The target is the putative Se/S carrier protein-like domain-containing protein from Alkaliphilus.

Target sequence: MENSKIYVIVFDSTHSAIAAEKCLKDKKIPNEIIPTPREITASCGLSIRFNIDSLKIIKEALQNGNISINGIYELKKQGNEKLVDKLI

Starting binder: NNNLELDKSYSKEYMKRQLRDLALFFILKALIEEGIEEKPSEKEIRRAAKKAKKKAERVAKNYFSKKNMKILKKAFKELKKEMIKEANQ

Backbone model:
């Protein structure tokens, strides 16, 4: 796990978050429900944190399940600033 | 890394909204797992909320403080009341 970076799936509906969490758990992909980072604008206040090594399989799983998401983001700290990069 | 984990100094108002969404997430998940996707009865809401509270408290441990746990319990009480009111209309 990178020391200064986190990766999150962000949603705009609670139903989508539920579907995604079930999808990842069914595939045994490690994940954690977290509050959506305040730097990211989204309608659902919950996001899924995951390990970057799982990005490819997560992308495939969400696409195959037709699961709607706001996006997948990288958050990192550089000095005193938090940087947000939308990966998907 | 503590610098990139969610900042535990988040305002109380922000955490109230997020912990309400956590409660809602687990209540809806419990209803869906029982096959109840529309217009749950008061009995079904109460059962789902009880099951959901246990799961939500386990998840909240990673963000635990007395304030966050109290906020979560209040969110469950208010959300359950709102859902039951809607179900009885």
């Amino acid at each position: 796990m990178e020391n200064s970076k986190i990766y999150v799936i962000v949603f705009d509906s609670t139903h989508s978050a539920i579907a995604a969490e079930k999808c990842l758990k069914d595939k045994k992909i490690p994940n954690e429900i977290i509050p959506t980072p305040r730097e990211i604008t989204a309608s659902c206040g919950l996001s899924i944190r995951f390990n970057i090594d799982s990005l490819k399989i997560i992308k495939e799983a969400l696409q195959n399940g037709n699961i709607s998401i706001n996006g997948i983001y990288e958050l990192k700290k550089q000095g005193n600033e938090k940087l947000v990069d939308k990966l998907i | 890394n503590n610098n990139l984990e969610l900042d535990k100094s988040y305002s109380k108002e922000y955490m109230k909204r997020q912990l309400r969404d956590l409660a809602l997430f687990f209540i809806l998940k419990a209803l869906i797992e029982e096959g109840i996707e529309e217009k749950p009865s008061e009995k079904e809401i109460r059962r789902a909320a009880k099951k959901a509270k246990k799961k939500a408290e386990r998840v909240a441990k990673n963000y635990f403080s007395k304030k966050n746990m109290k906020i979560l319990k209040k969110a469950f009480k208010e959300l359950k009341k709102e859902m039951i009111k809607e179900a009885n209309q």

All structures and binding effects described here were predicted by computation; none were measured.

The first variant was L28H/Y63L. Binder Leu28 rested against target Thr14 and Ile18, while binder Tyr63 hydrogen-bonded to target Glu32 and lay over Ile34 and Pro35. Once both changes were introduced, the predicted interaction weakened greatly, and the binder could not be placed reliably. A polar histidine and a smaller leucine may each have fitted these largely nonpolar patches poorly.

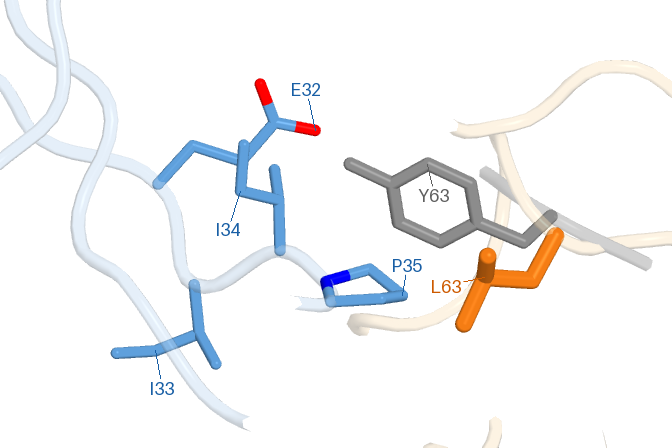
Y63L near target Glu32, Ile34 and Pro35, with the old side chain gray, the new one orange and target residues blue. In every panel, a dashed line is a polar contact in that particular model; only those that persist from model to model count as bonds in the text.

In L6S/L22F, the binder's loop residue Leu6 had touched target Pro35 and Pro37, and its helical Leu22 had touched target Leu46. According to the structural model, the pair decreased binding. The binder shifted, its Phe22 meeting target Pro35 and Leu46 while its Ser6 found no stable partner. Lost packing on the prolines, added bulk, or both could be responsible.

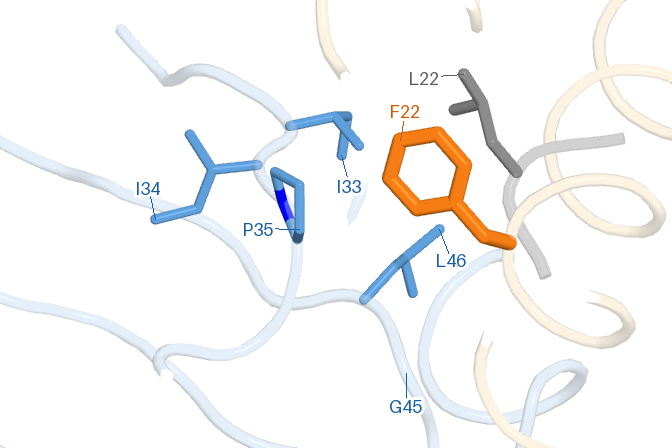
L22F near target Pro35, Gly45 and Leu46.

E5R/F25Y altered binder Glu5, which had no lasting contact, and Phe25, which nestled among target Thr14, Ala17, Ile18, Glu21, Ile33 and Leu46. The changes seemed to hurt predicted binding badly. No reliable pose emerged, perhaps because tyrosine's hydroxyl was awkward in this mostly hydrophobic pocket.

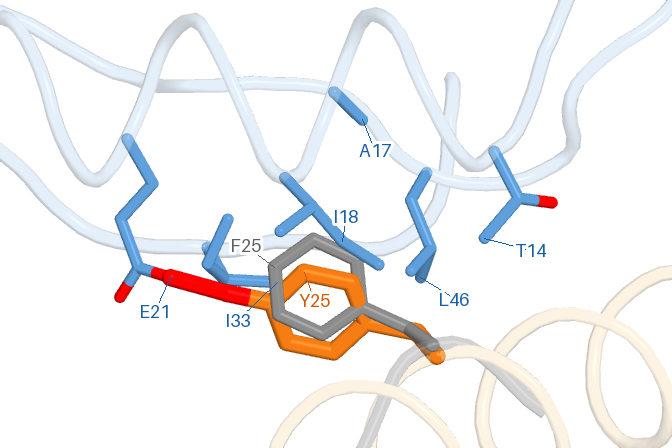
F25Y among target Thr14, Ala17, Ile18, Glu21, Ile33 and Leu46.

Binder Tyr10 lay against target Arg38, and binder Lys29 formed a salt bridge with target Glu21. Consider Y10F/K29M, which tended to worsen modelled binding severely. The binder's position became uncertain. Methionine cannot form that salt bridge, a plausible cause, although the tyrosine hydroxyl was removed too.

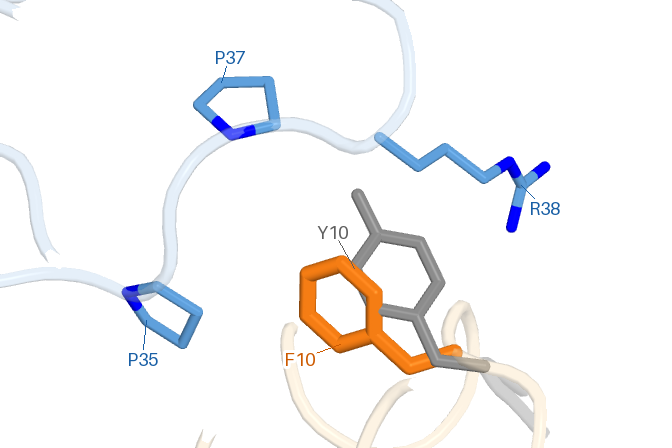
Y10F near target Pro35, Pro37 and Arg38, with the variant laid onto the earlier design's pose.

L28Y/V59R revisited binder Leu28, beside target Thr14 and Ile18, and replaced Val59, which touched target Ile33 from the binder's second helix. The pair sharply weakened predicted binding. Again there was no dependable pose; both new side chains may have been too large or polar for these contacts.

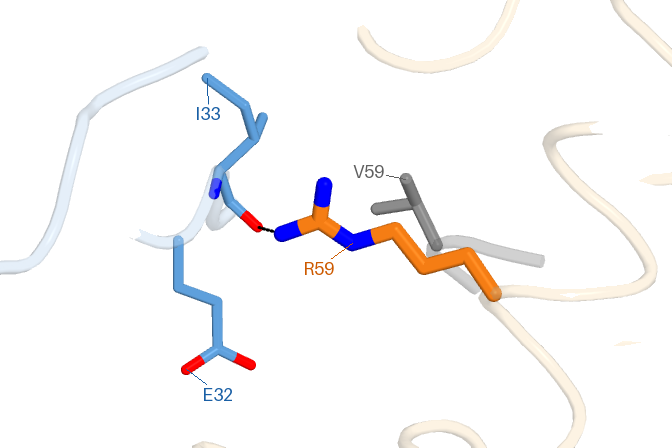
V59R near target Glu32 and Ile33.

D7E/L28Y combined the same change at binder Leu28 with one at Asp7, which grazed target Arg38 and Lys82. Seemingly, this variant's predicted affinity was lower than that of the incumbent, still the starting design. Binder Glu7 made no lasting contact and Tyr28 only brushed target Thr14, His15 and Ile18, though binder Tyr10 gained a hydrogen bond to the target Arg38 backbone. Tyrosine apparently packed less well than leucine, but the milder loss suggested that V59R had contributed to the previous one.

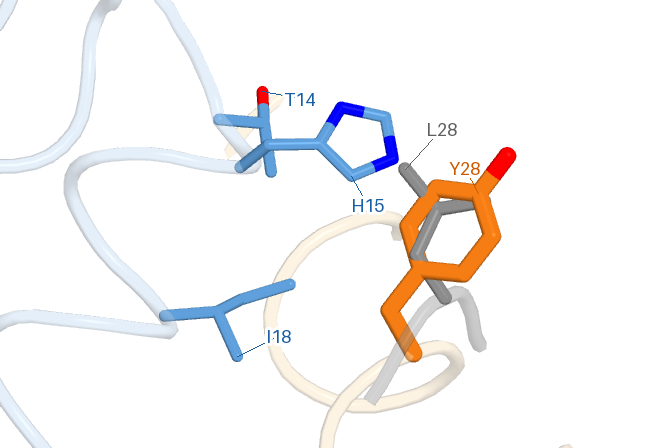
L28Y near target Thr14, His15 and Ile18.

E5D/Q18I changed binder Glu5, which lacked a stable partner, and Gln18, which hydrogen-bonded to the backbone of target Gly45. Once these were introduced, the modelled interaction strengthened, and the variant became the incumbent. Binder Asp5 stayed unengaged, while binder Ile18 settled against target Pro35. Elsewhere, binder Ser9 gained a hydrogen bond to target Arg38, and binder Arg17 bonded to the backbone of target Ala42 and Ser43. Hydrophobic packing and these new bonds probably outweighed the lost one, though neither change was tested alone.

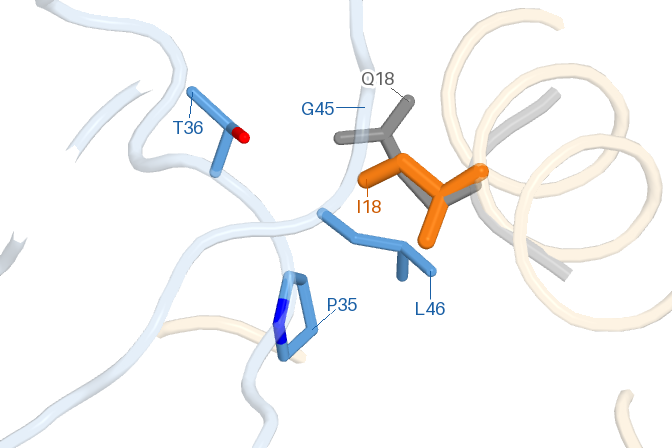
Q18I near target Pro35, Thr36, Gly45 and Leu46.

N3V/F25Y replaced binder Asn3, which touched target Ile6 and Arg49, and the pocket-filling Phe25. According to the model, binding to the target decreased. Binder Val3 kept only target Ile6, while binder Tyr25 stayed in the pocket and hydrogen-bonded to target Glu21. That bond may not have repaid the cost of burying a hydroxyl, though the lost Arg49 contact could also have mattered.

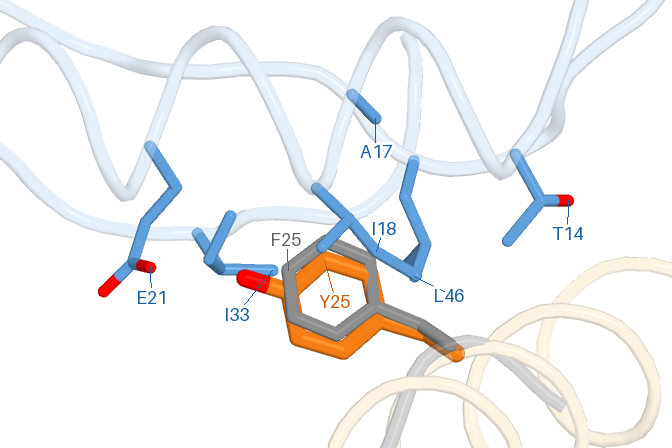
F25Y with target Thr14, Ile18, Glu21 and Leu46.

In Y10F/E37D, binder Tyr10 had leaned on target Arg38 and hydrogen-bonded to its backbone, whereas binder Glu37 had no regular contact. The changes seemed to do essentially nothing to predicted binding, so the incumbent stayed. Binder Phe10 lay against target Pro35 and Arg38, and binder Asp37 remained unengaged. The ring apparently sufficed here, which pointed to K29M as the likelier cause of the earlier Y10F/K29M loss.

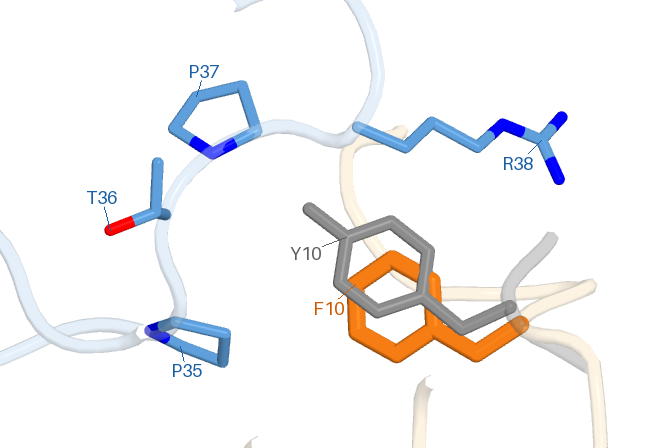
Y10F near target Pro35, Thr36 and Arg38.

In the incumbent, binder Leu4 had no stable contact, and binder Tyr63 hydrogen-bonded to target Glu32 while covering Ile34 and Pro35. Consider L4F/Y63F, which tended to improve computed binding and was carried forward. Binder Phe4 reached target Ile6, Leu75, Lys76, Lys77 and Lys82, while binder Phe63 touched target Glu32 and Ile34 without the hydrogen bond. The new ring at position 4 plausibly anchored the loop against aliphatic side chains, including the lysines' hydrocarbon stems, but its share of the gain was not isolated.

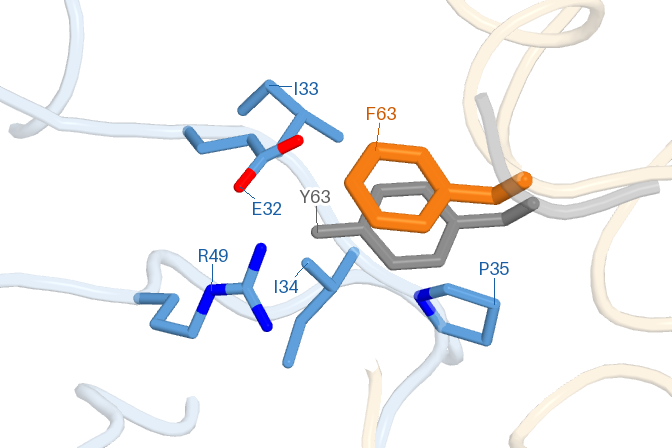
Y63F near target Glu32, Ile34 and Pro35.

Y14E/K51L replaced binder Tyr14, which touched target Arg38 and hydrogen-bonded to the Thr36 backbone, and binder Lys51, which had no lasting contact. The pair strengthened predicted binding and became the incumbent. Binder Glu14 formed a salt bridge with target Arg38, while binder Leu51 remained unengaged. The binder's Phe4 and Leu6 gained packing as its Leu28, Lys29 and Phe63 lost some. Charge pairing was the likeliest benefit, although an indirect effect of K51L remained possible.

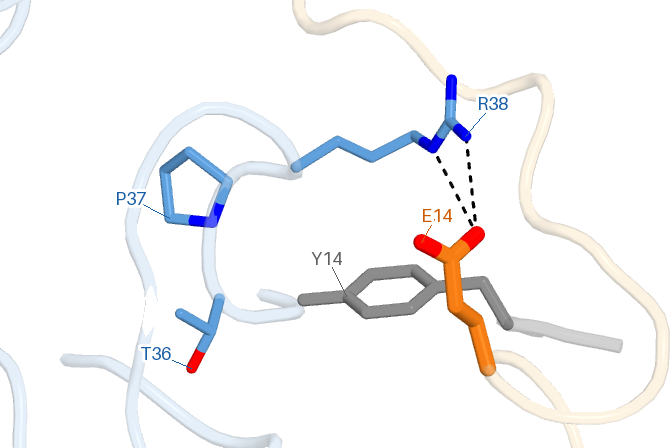
Y14E near target Thr36, Pro37 and Arg38.

E14D/R17L altered that salt-bridging binder glutamate and binder Arg17, the hydrogen-bond donor to the backbone of target Ala42 and Ser43. The variant's modelled affinity appeared lower than the incumbent's. Binder Asp14 scarcely reached target Arg38, binder Leu17 had no stable partner, and binder Leu6 left target Pro37. Aspartate was probably too short, and leucine's side chain cannot donate hydrogen bonds.

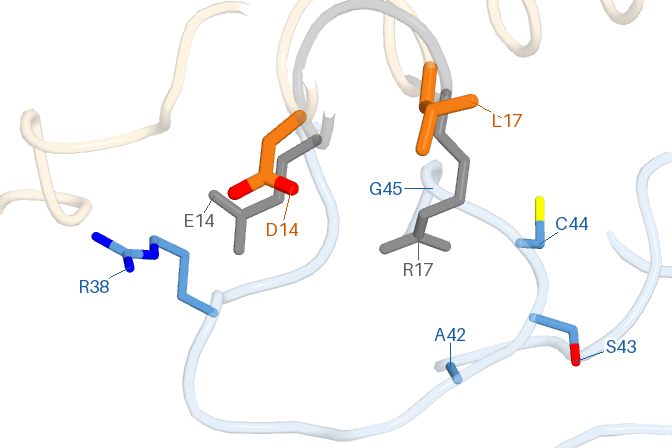
E14D/R17L near target Arg38, Ala42 and Ser43.

D7Y/L28E changed binder Asp7, by now salt-bridged to target Arg38 though close to the like-charged Glu39, and binder Leu28, which touched target His15 and Ile18. Once both were introduced, the predicted interaction weakened. Binder Tyr7 met target Pro35 instead, binder Glu28 kept only target Ile18, and binder Phe4 lost some packing. Removing a salt bridge and putting a charge beside an isoleucine were both plausible costs.

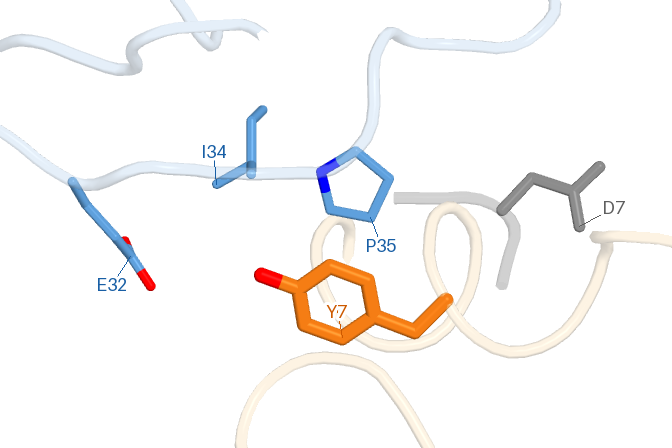
D7Y near target Glu32, Ile34 and Pro35, with the old binder laid onto the new pose.

In F26W/F63Y, binder Phe26 had only skimmed target Ile33, while binder Phe63 had covered target Ile34 and Pro35. According to the structural model, the changes decreased binding. Binder Trp26 made no lasting contact, whereas binder Tyr63 kept the packing and regained its hydrogen bond to target Glu32. The contacts did not readily explain the loss.

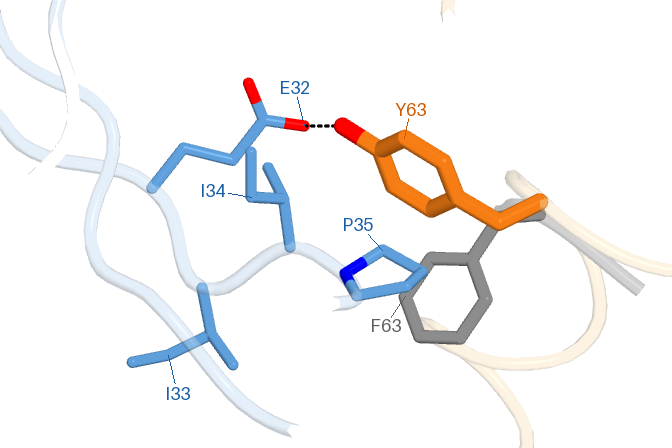
F63Y near target Glu32, Ile34 and Pro35.

I18Y/F25K replaced binder Ile18, which lay against target Pro35 and Gly45, and Phe25 in the hydrophobic pocket. The changes seemed to hurt computed binding greatly. The binder moved, its Tyr18 hydrogen-bonding to the target Thr36 backbone and its Lys25 retaining only target Leu46. The salt bridge from binder Asp7 also disappeared. Lysine probably could not replace the ring's broad nonpolar surface, and the bulkier tyrosine may have added to the shift.

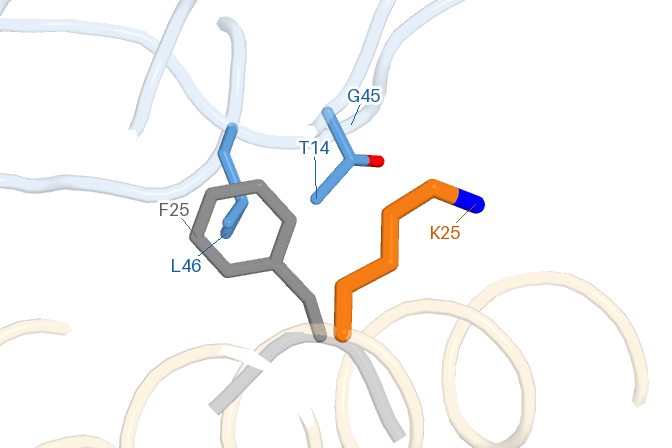
F25K near target Thr14, Gly45 and Leu46, with the old binder laid onto the new pose.

Binder Tyr10 touched target Pro35 and Arg38 and hydrogen-bonded to the Thr36 backbone, while binder Glu14 paired with target Arg38. Consider Y10D/E14Q, which tended to worsen predicted binding drastically. Binder Asp10 only grazed target Arg38, and binder Gln14 had no stable contact. Moving the negative charge to position 10 apparently replaced neither the ring nor the salt bridge.

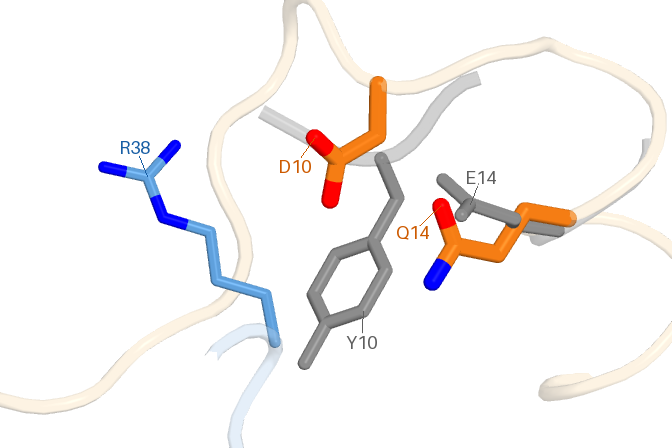
Y10D/E14Q near target Arg38, with the old binder laid onto the new pose.

The best design overall carried E5D/Q18I, L4F/Y63F and Y14E/K51L. It was predicted to bind far better than the starting design, with a confidently modelled interface.

Final binder: NNNFDLDKSYSKEEMKRILRDLALFFILKALIEEGIEEKPSEKEIRRAAKLAKKKAERVAKNFFSKKNMKILKKAFKELKKEMIKEANQ

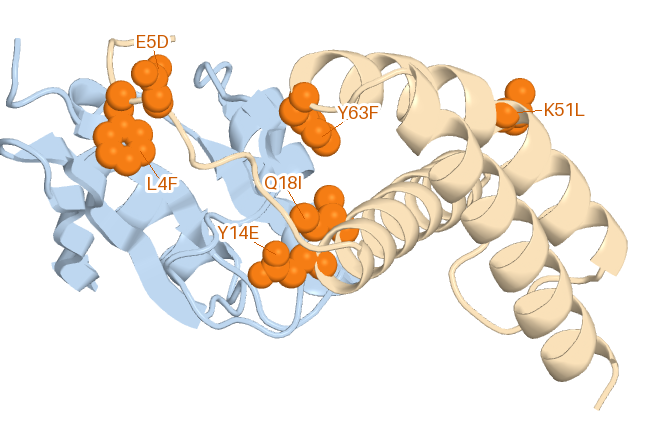
The final complex, with the target pale blue, the binder pale orange and side chains that differ from the start as orange spheres.

Because changes came in pairs, preferences at single positions remain inferences. The predictions favored a hydrophobic core on the binder: Phe25 in the pocket around target Ala17, Ile18, Ile33 and Leu46, supported by Leu22, Leu28 and an isoleucine at 18 against target Pro35. They also favored binder Phe4 against the target's Leu75 strand, Leu6 beside target Pro37, and aromatic rings at binder positions 10 and 63 near target Pro35.

Around that core, the predictions favored binder Glu14 and Asp7 paired with target Arg38, binder Arg17 bonding to the target Ala42 and Ser43 backbone, and binder Lys29 opposite target Glu21. They disfavored variants that put polar or charged groups at binder positions 25, 28 or 59, shortened or neutralized Glu14, or removed the rings at 10 or 63.